Substitutions in a minibinder against a DUF4304 domain-containing protein

The starting design is a helical minibinder of 63 residues, modelled with its first two helices against a DUF4304 domain-containing protein from Bacteroidales.

Target sequence: MKIQDVKKHIFSTLEPFAAANGFKILRGRFALSRKVGSRTDGIFFTYCSWGFEVNIFPYVRVDYGEITTICNDCGFTLNHSAFINLLLLQRIKLQGFNPDLRWKMQVAKTDRFILLDNEYDDYNRLDMGLSPLLPIALDFLSQYDSIDSIDRLFNTMPIEQYSPYCSGLDTHCMVGLISAKLSNNADYENVKRMYQRIVKKEDFTSEMKSSFLRVVAYLEQI

Starting binder: SIERMFRRLIIMAKKLLEQIKIGDPDTVNAYRTSFMYHVNQYSEATGKTADEILEELAEILAQ

This is the structural model for those sequences.
Amino acid sequence: MKIQDVKKHIFSTLEPFAAANGFKILRGRFALSRKVGSRTDGIFFTYCSWGFEVNIFPYVRVDYGEITTICNDCGFTLNHSAFINLLLLQRIKLQGFNPDLRWKMQVAKTDRFILLDNEYDDYNRLDMGLSPLLPIALDFLSQYDSIDSIDRLFNTMPIEQYSPYCSGLDTHCMVGLISAKLSNNADYENVKRMYQRIVKKEDFTSEMKSSFLRVVAYLEQI
Amino acid sequence: SIERMFRRLIIMAKKLLEQIKIGDPDTVNAYRTSFMYHVNQYSEATGKTADEILEELAEILAQ
């Protein structure tokens, strides 16, 4: 199974959905993209092409230019304000979130579509699995349609674990702090102290810790 | 089989190294995550540590 053939199939399947919902197909990025003011909505895929199988990981994302710019100007590369694997999100909606769920799905390979060489049924299974993820993706994009919603997403979670809607605790600290400031969260000073404590305690790189300090300093000026 | 698992690890290690040379962070992360999962499966099946397995793979790839 060649990755280029799988991509062509996925884009063919998604063309009516993309047209109906205002997405552009970005073939070079393996993504659907939709711009709404300073926000970019995305449905995107990562993959592994091993030769003996192809794995396709479906994601949904929102990116707020205001948040991304602050991070990047302070030396922390931020790719997405919030994003999640759509198969994980589907499972969360059915069963609720559990801190172990992401890892359990990685072990069971239920966070991806698997395509093997010479099996026509792989494309049918992909289409059947992908179809119910599309309304789930639209619901996510509708739910996280403001920086206020990003603040609520990252700043109402249990303090001692990072959100399933980001890549790690370092990203959670950055987006959580910035979104709290930009949304005028009344609890911003407590949120700031919490993230400062986390950044001090955690084994982050000196580069990340320095970038966080620059973010704090910037946010104090605005 | 254990032999099949190890042959797949060799293939996966080669492809991961190719992706690291390209340097796309999202792609590298996808390959690395899946590769390490398979290293852990092989570790459980053989009783070898992940470090021992990585050393064996590095020796093979150096040939």

From binder helix 1, Arg8, Met12 and Lys15 cover a target loop carrying Trp50 and Phe52. On helix 2, Tyr31 packs against the target's Cys48 and Trp50 and hydrogen-bonds to its Ser49 backbone. Binder Ser34 also meets Trp50, while Thr33, Tyr37 and His38 reach the target's Gln106, Val107 and Lys109. All structures and outcomes here are computed, with nothing measured experimentally. Each step modifies the best design so far, called the parent.

The first step puts arginine in place of the binder's Glu55, and predicted binding is essentially unchanged. Neither side chain makes steady contact with the target from this spot on helix 3, which probably explains why reversing the charge matters so little. The starting design remains the parent.

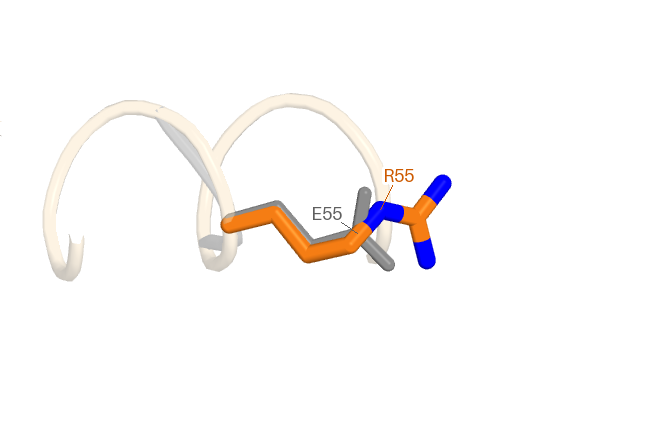
Arginine in place of Glu55, with the old side chain gray and the new one orange; target residues, blue in the close-ups, are too distant to appear. Here and below, any dashes link polar atoms that lie close in one sampled model; some don't hold up in repeat predictions, and the text doesn't count them.

Next come tryptophan in place of Met12 and histidine in place of Tyr31. The predicted outlook is negative, and the pair is dropped. Both original residues pack on the target's Trp50, and the variant has no reliable pose. Either the bulkier tryptophan or the shorter histidine could be responsible.

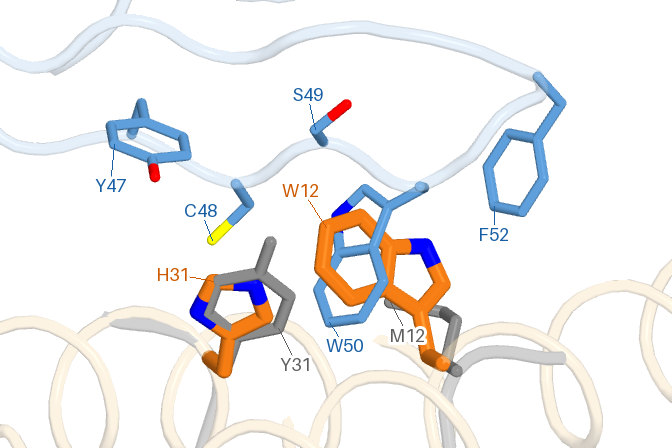
Tryptophan in place of Met12 and histidine in place of Tyr31, overlaid on the parent's pose near target Cys48, Trp50 and Phe52.

With threonine in place of Ala30 on helix 2, the modelled grip tightens greatly. Alanine only grazes the target strand from Thr46 to Cys48. Threonine hydrogen-bonds to Thr46 and packs against both it and Phe57, while binder Thr27 gains contact with target Tyr47. A hydroxyl and a methyl on one compact side chain seem well suited to this partly polar, partly aromatic spot. This variant becomes the parent.

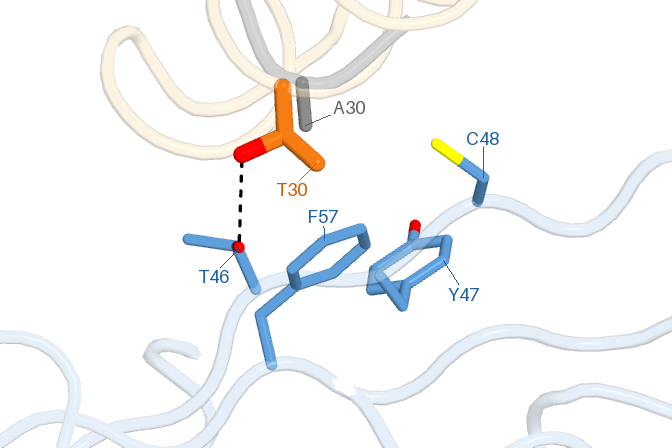
Threonine in place of Ala30, with target Thr46, Tyr47, Cys48 and Phe57.

With histidine in place of Ser34, one would expect tighter binding than the parent's. By now the serine, one helical turn from Thr30, only brushes the target's Cys48, Trp50 and Arg112. Histidine packs on Cys48, Phe57 and Gln106, so its ring apparently fills space that serine leaves open. It is carried forward.

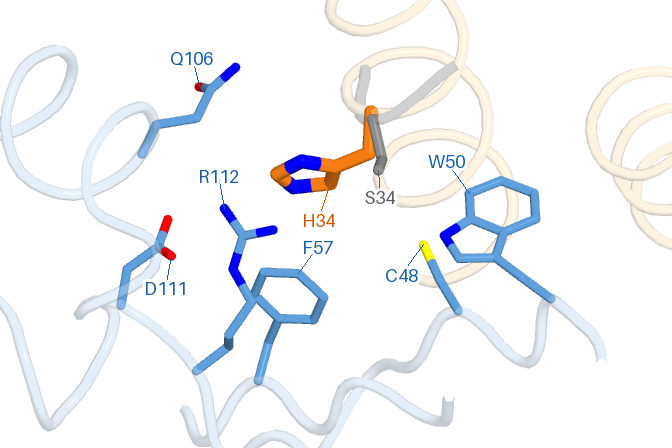
Histidine in place of Ser34, with target Cys48, Trp50, Phe57, Gln106 and Arg112.

Arginine in place of Lys14 shows about the same computed binding. This helix 1 position keeps its positive charge and has no lasting target contact with either residue, so the parent stays as it is.

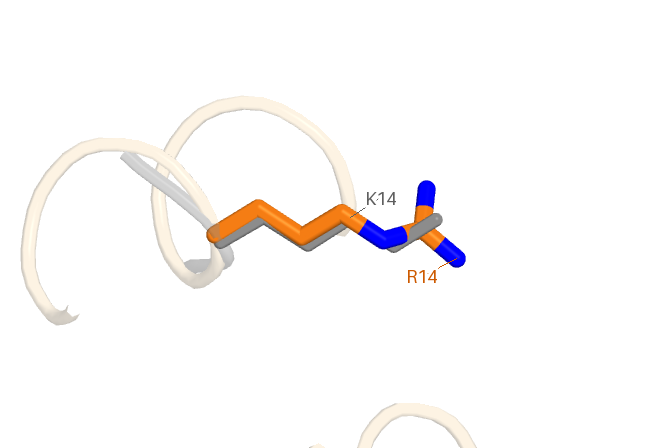
Arginine in place of Lys14, with no target residue near enough to draw.

For glutamate in place of Tyr31 together with tyrosine in place of His34, the predicted outlook is strongly negative. In the parent, Tyr31 lies against the target's Tyr47, Cys48 and Trp50 and bonds to the Ser49 backbone, with His34 packed alongside. The variant has no dependable pose and is discarded. Trading a well-packed ring for a charge could be costly, as could enlarging the ring at 34, but this step cannot separate the two.

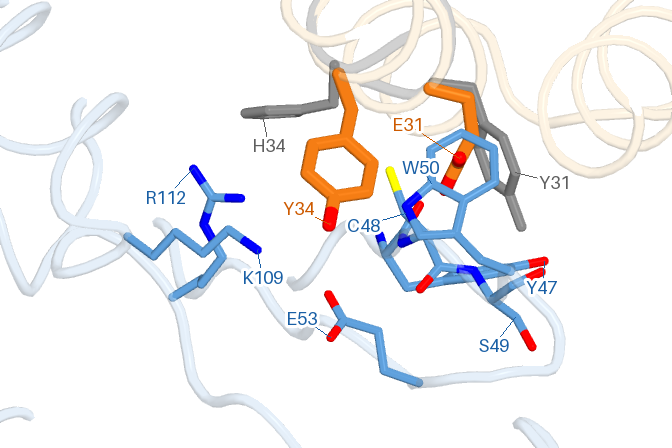
Glutamate in place of Tyr31 and tyrosine in place of His34, overlaid on the parent's pose near target Tyr47, Cys48, Ser49 and Trp50.

Isoleucine in place of Arg8 loosens the modelled grip. Arginine packs on the target's Phe52, whereas isoleucine makes no steady contact, and binder Met12 loses Phe52 too. Reach seems to count for more than hydrophobicity here, and Arg8 stays.

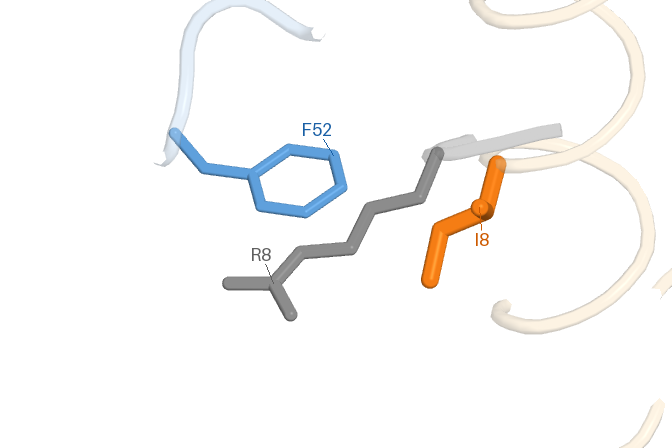
Isoleucine in place of Arg8, beside target Phe52.

Given lysine in place of Met12, one would expect much weaker binding. Methionine spans the target's Trp50 and Phe52, but lysine holds only Trp50. Its charged tip is probably a poor match for an aromatic patch that suits a nonpolar thioether. The parent keeps methionine.

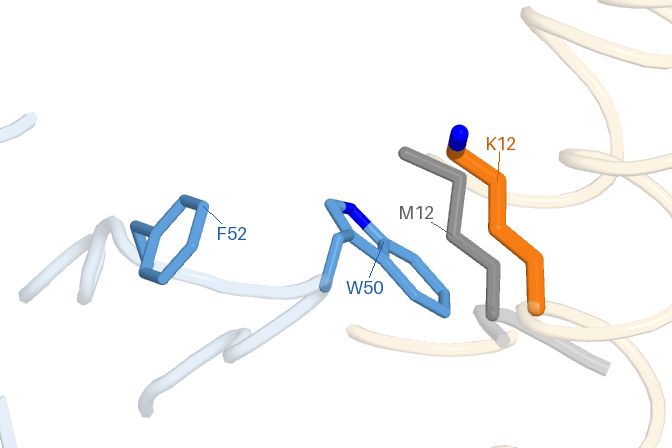
Lysine in place of Met12, beside target Trp50 and Phe52.

Methionine in place of Thr30 shows far poorer predicted binding and is not kept. Threonine's hydroxyl, which bonds to target Thr46, is gone, and the variant cannot be placed with confidence. The longer side chain may not fit where threonine nestles against Thr46 and Phe57.

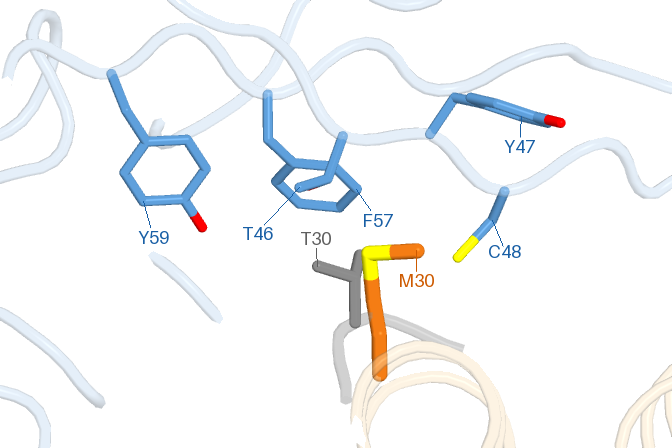
Methionine in place of Thr30, with target Thr46, Tyr47, Phe57 and Tyr59.

The next step combines methionine in place of Lys15 with lysine in place of Thr27, and the computed outlook is sharply negative. In the parent, Lys15 rests on target Trp50 and Thr27 on target Tyr47. No trustworthy pose emerges to show which substitution does the damage, and both are dropped.

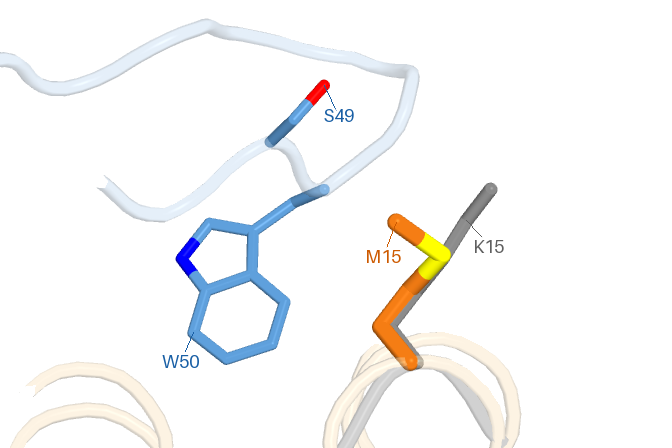
Methionine in place of Lys15, overlaid on the parent's pose near target Ser49 and Trp50.

With serine in place of Lys15 as the only substitution, the predicted grip loosens. Both residues pack on the target's Trp50, so the contacts do not readily explain the loss. Lysine may cover more of the indole ring, or offer it a favorable positive charge. It stays in the parent.

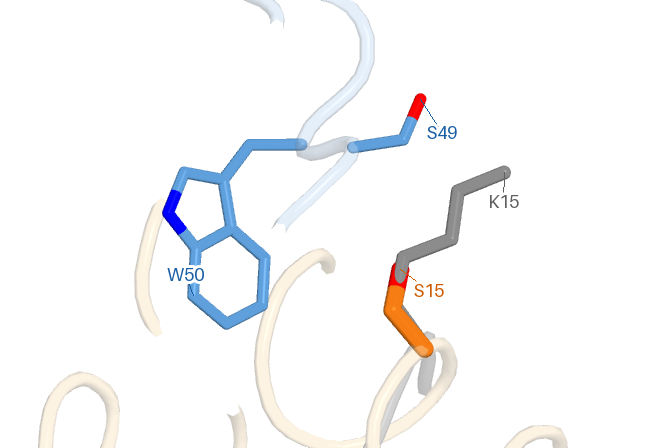
Serine in place of Lys15, beside target Ser49 and Trp50.

One would expect the variant with isoleucine in place of Asp26 to bind about as tightly as the parent. Aspartate, early in helix 2, packs on the target's Phe44 and His80 and hydrogen-bonds to the latter, while isoleucine merely skims Thr46. Binder Gln19 loses its hydrogen bond to target Tyr47, and His34 loses contact with target Gln106, but binder Tyr37 gains a bond to the target's Val107 backbone. That gain may offset the losses, or the lost contacts may contribute little. The parent is unchanged.

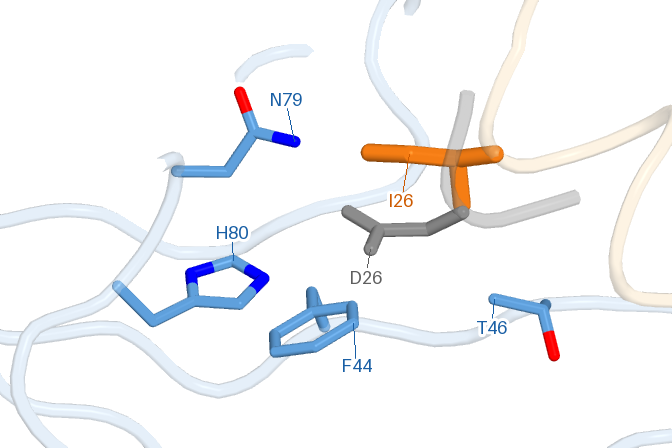
Isoleucine in place of Asp26, with target Phe44, Thr46, Asn79 and His80.

Leucine in place of Met12 shows much poorer modelled binding and is set aside. It keeps the target's Trp50 but misses Phe52. Three other binder residues lose target contacts: Arg8 with Phe52, Tyr31 with Trp50 and His34 with Phe57. Binder Pro25 does pick up target Asn79. Since leucine is also nonpolar, methionine's length and unbranched flexibility appear to matter.

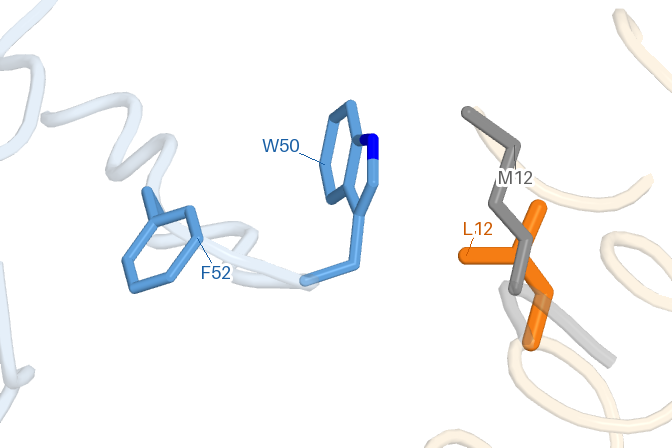
Leucine in place of Met12, beside target Trp50 and Phe52.

For asparagine in place of Met12, the predicted outlook is strongly negative too. This short, polar residue hardly reaches target Trp50. Binder Arg8 loses Phe52 and His34 loses Phe57 and Gln106, although Pro25 again meets the target's Asn79. Methionine stays. Lysine, leucine and asparagine all give up Phe52, suggesting that position 12 needs to bridge both target rings.

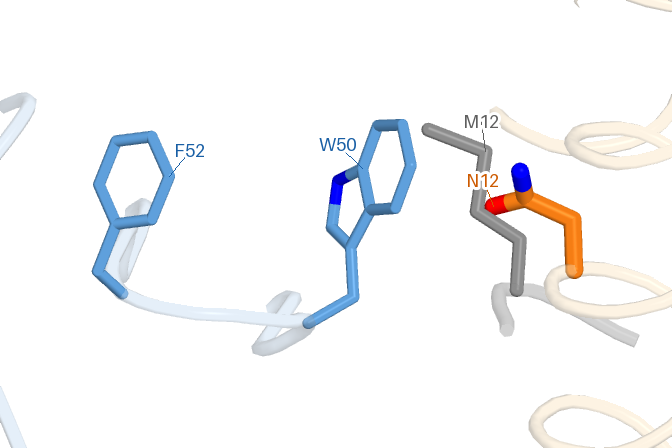
Asparagine in place of Met12, beside target Trp50 and Phe52.

With tyrosine in place of Leu16 and lysine in place of Pro25, the computed grip tightens. Position 16 on helix 1 has no steady target contact before or after. At the start of helix 2, lysine packs on the target's loop residue Asn79, which proline only grazes. That contact is a plausible contributor, but neither substitution is tested alone. Both enter the parent.

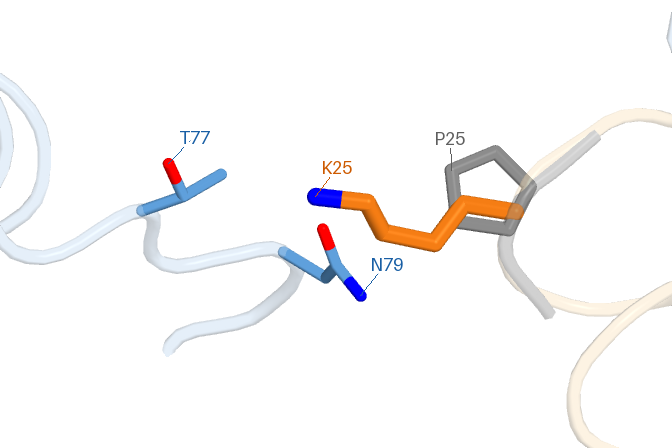
Lysine in place of Pro25, with target Thr77 and Asn79.

With lysine in place of Thr30, one would expect far weaker binding. The variant has no convincing pose, so threonine stays, along with its contacts to target Thr46 and Phe57. As with methionine, a long side chain probably crowds this site, and lysine would also bring a charge into the interface.

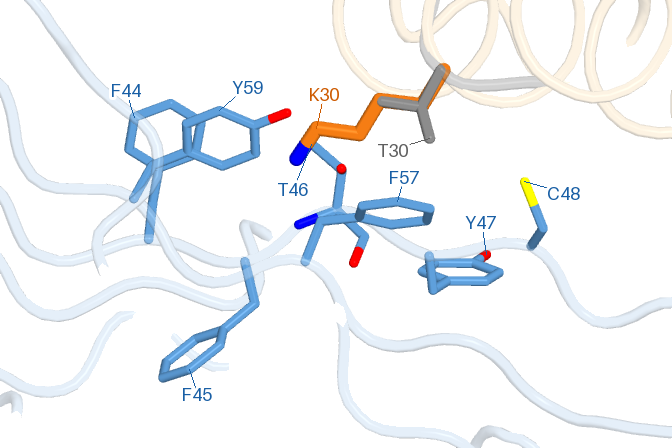
Lysine in place of Thr30, overlaid on the parent's pose near target Phe44, Thr46, Phe57 and Tyr59.

The best design overall therefore carries Tyr16, Lys25, Thr30 and His34. It has a confidently modelled interface and is predicted to bind far better than the starting design.

Final binder: SIERMFRRLIIMAKKYLEQIKIGDKDTVNTYRTHFMYHVNQYSEATGKTADEILEELAEILAQ

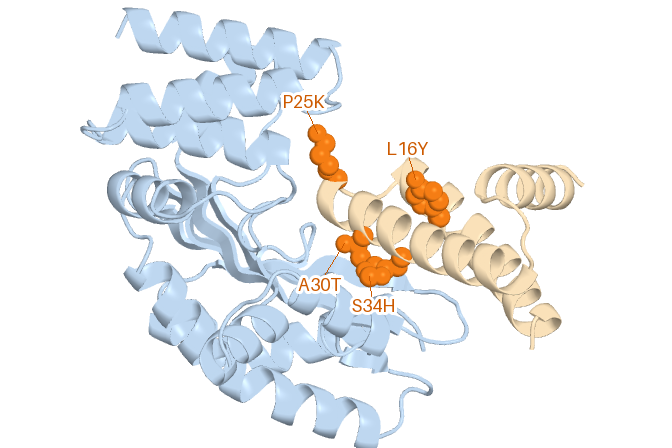
The final complex, with the target pale blue, the binder pale orange and side chains that differ from the start as orange spheres.

The predictions favor a binder that covers two neighboring patches on this target. At the Trp50 and Phe52 loop, they favor long, flexible side chains on binder helix 1: methionine at 12 to span both rings, flanked by Arg8 and Lys15. Along the target's strands, they favor compact, hydrogen-bonding threonine at binder position 30 against Thr46 and Phe57, and histidine at 34 against Cys48, Phe57 and Gln106. Binder Tyr31 links the patches and looks worth keeping, though it is only ever replaced alongside another residue. Tyr16 and Lys25 are favored as a pair.

The models argue against long side chains at 30, shorter ones at 8 or 15, and charged, polar or branched replacements at 12. The substitutions tried at 14, 26 and 55 make little difference to predicted binding.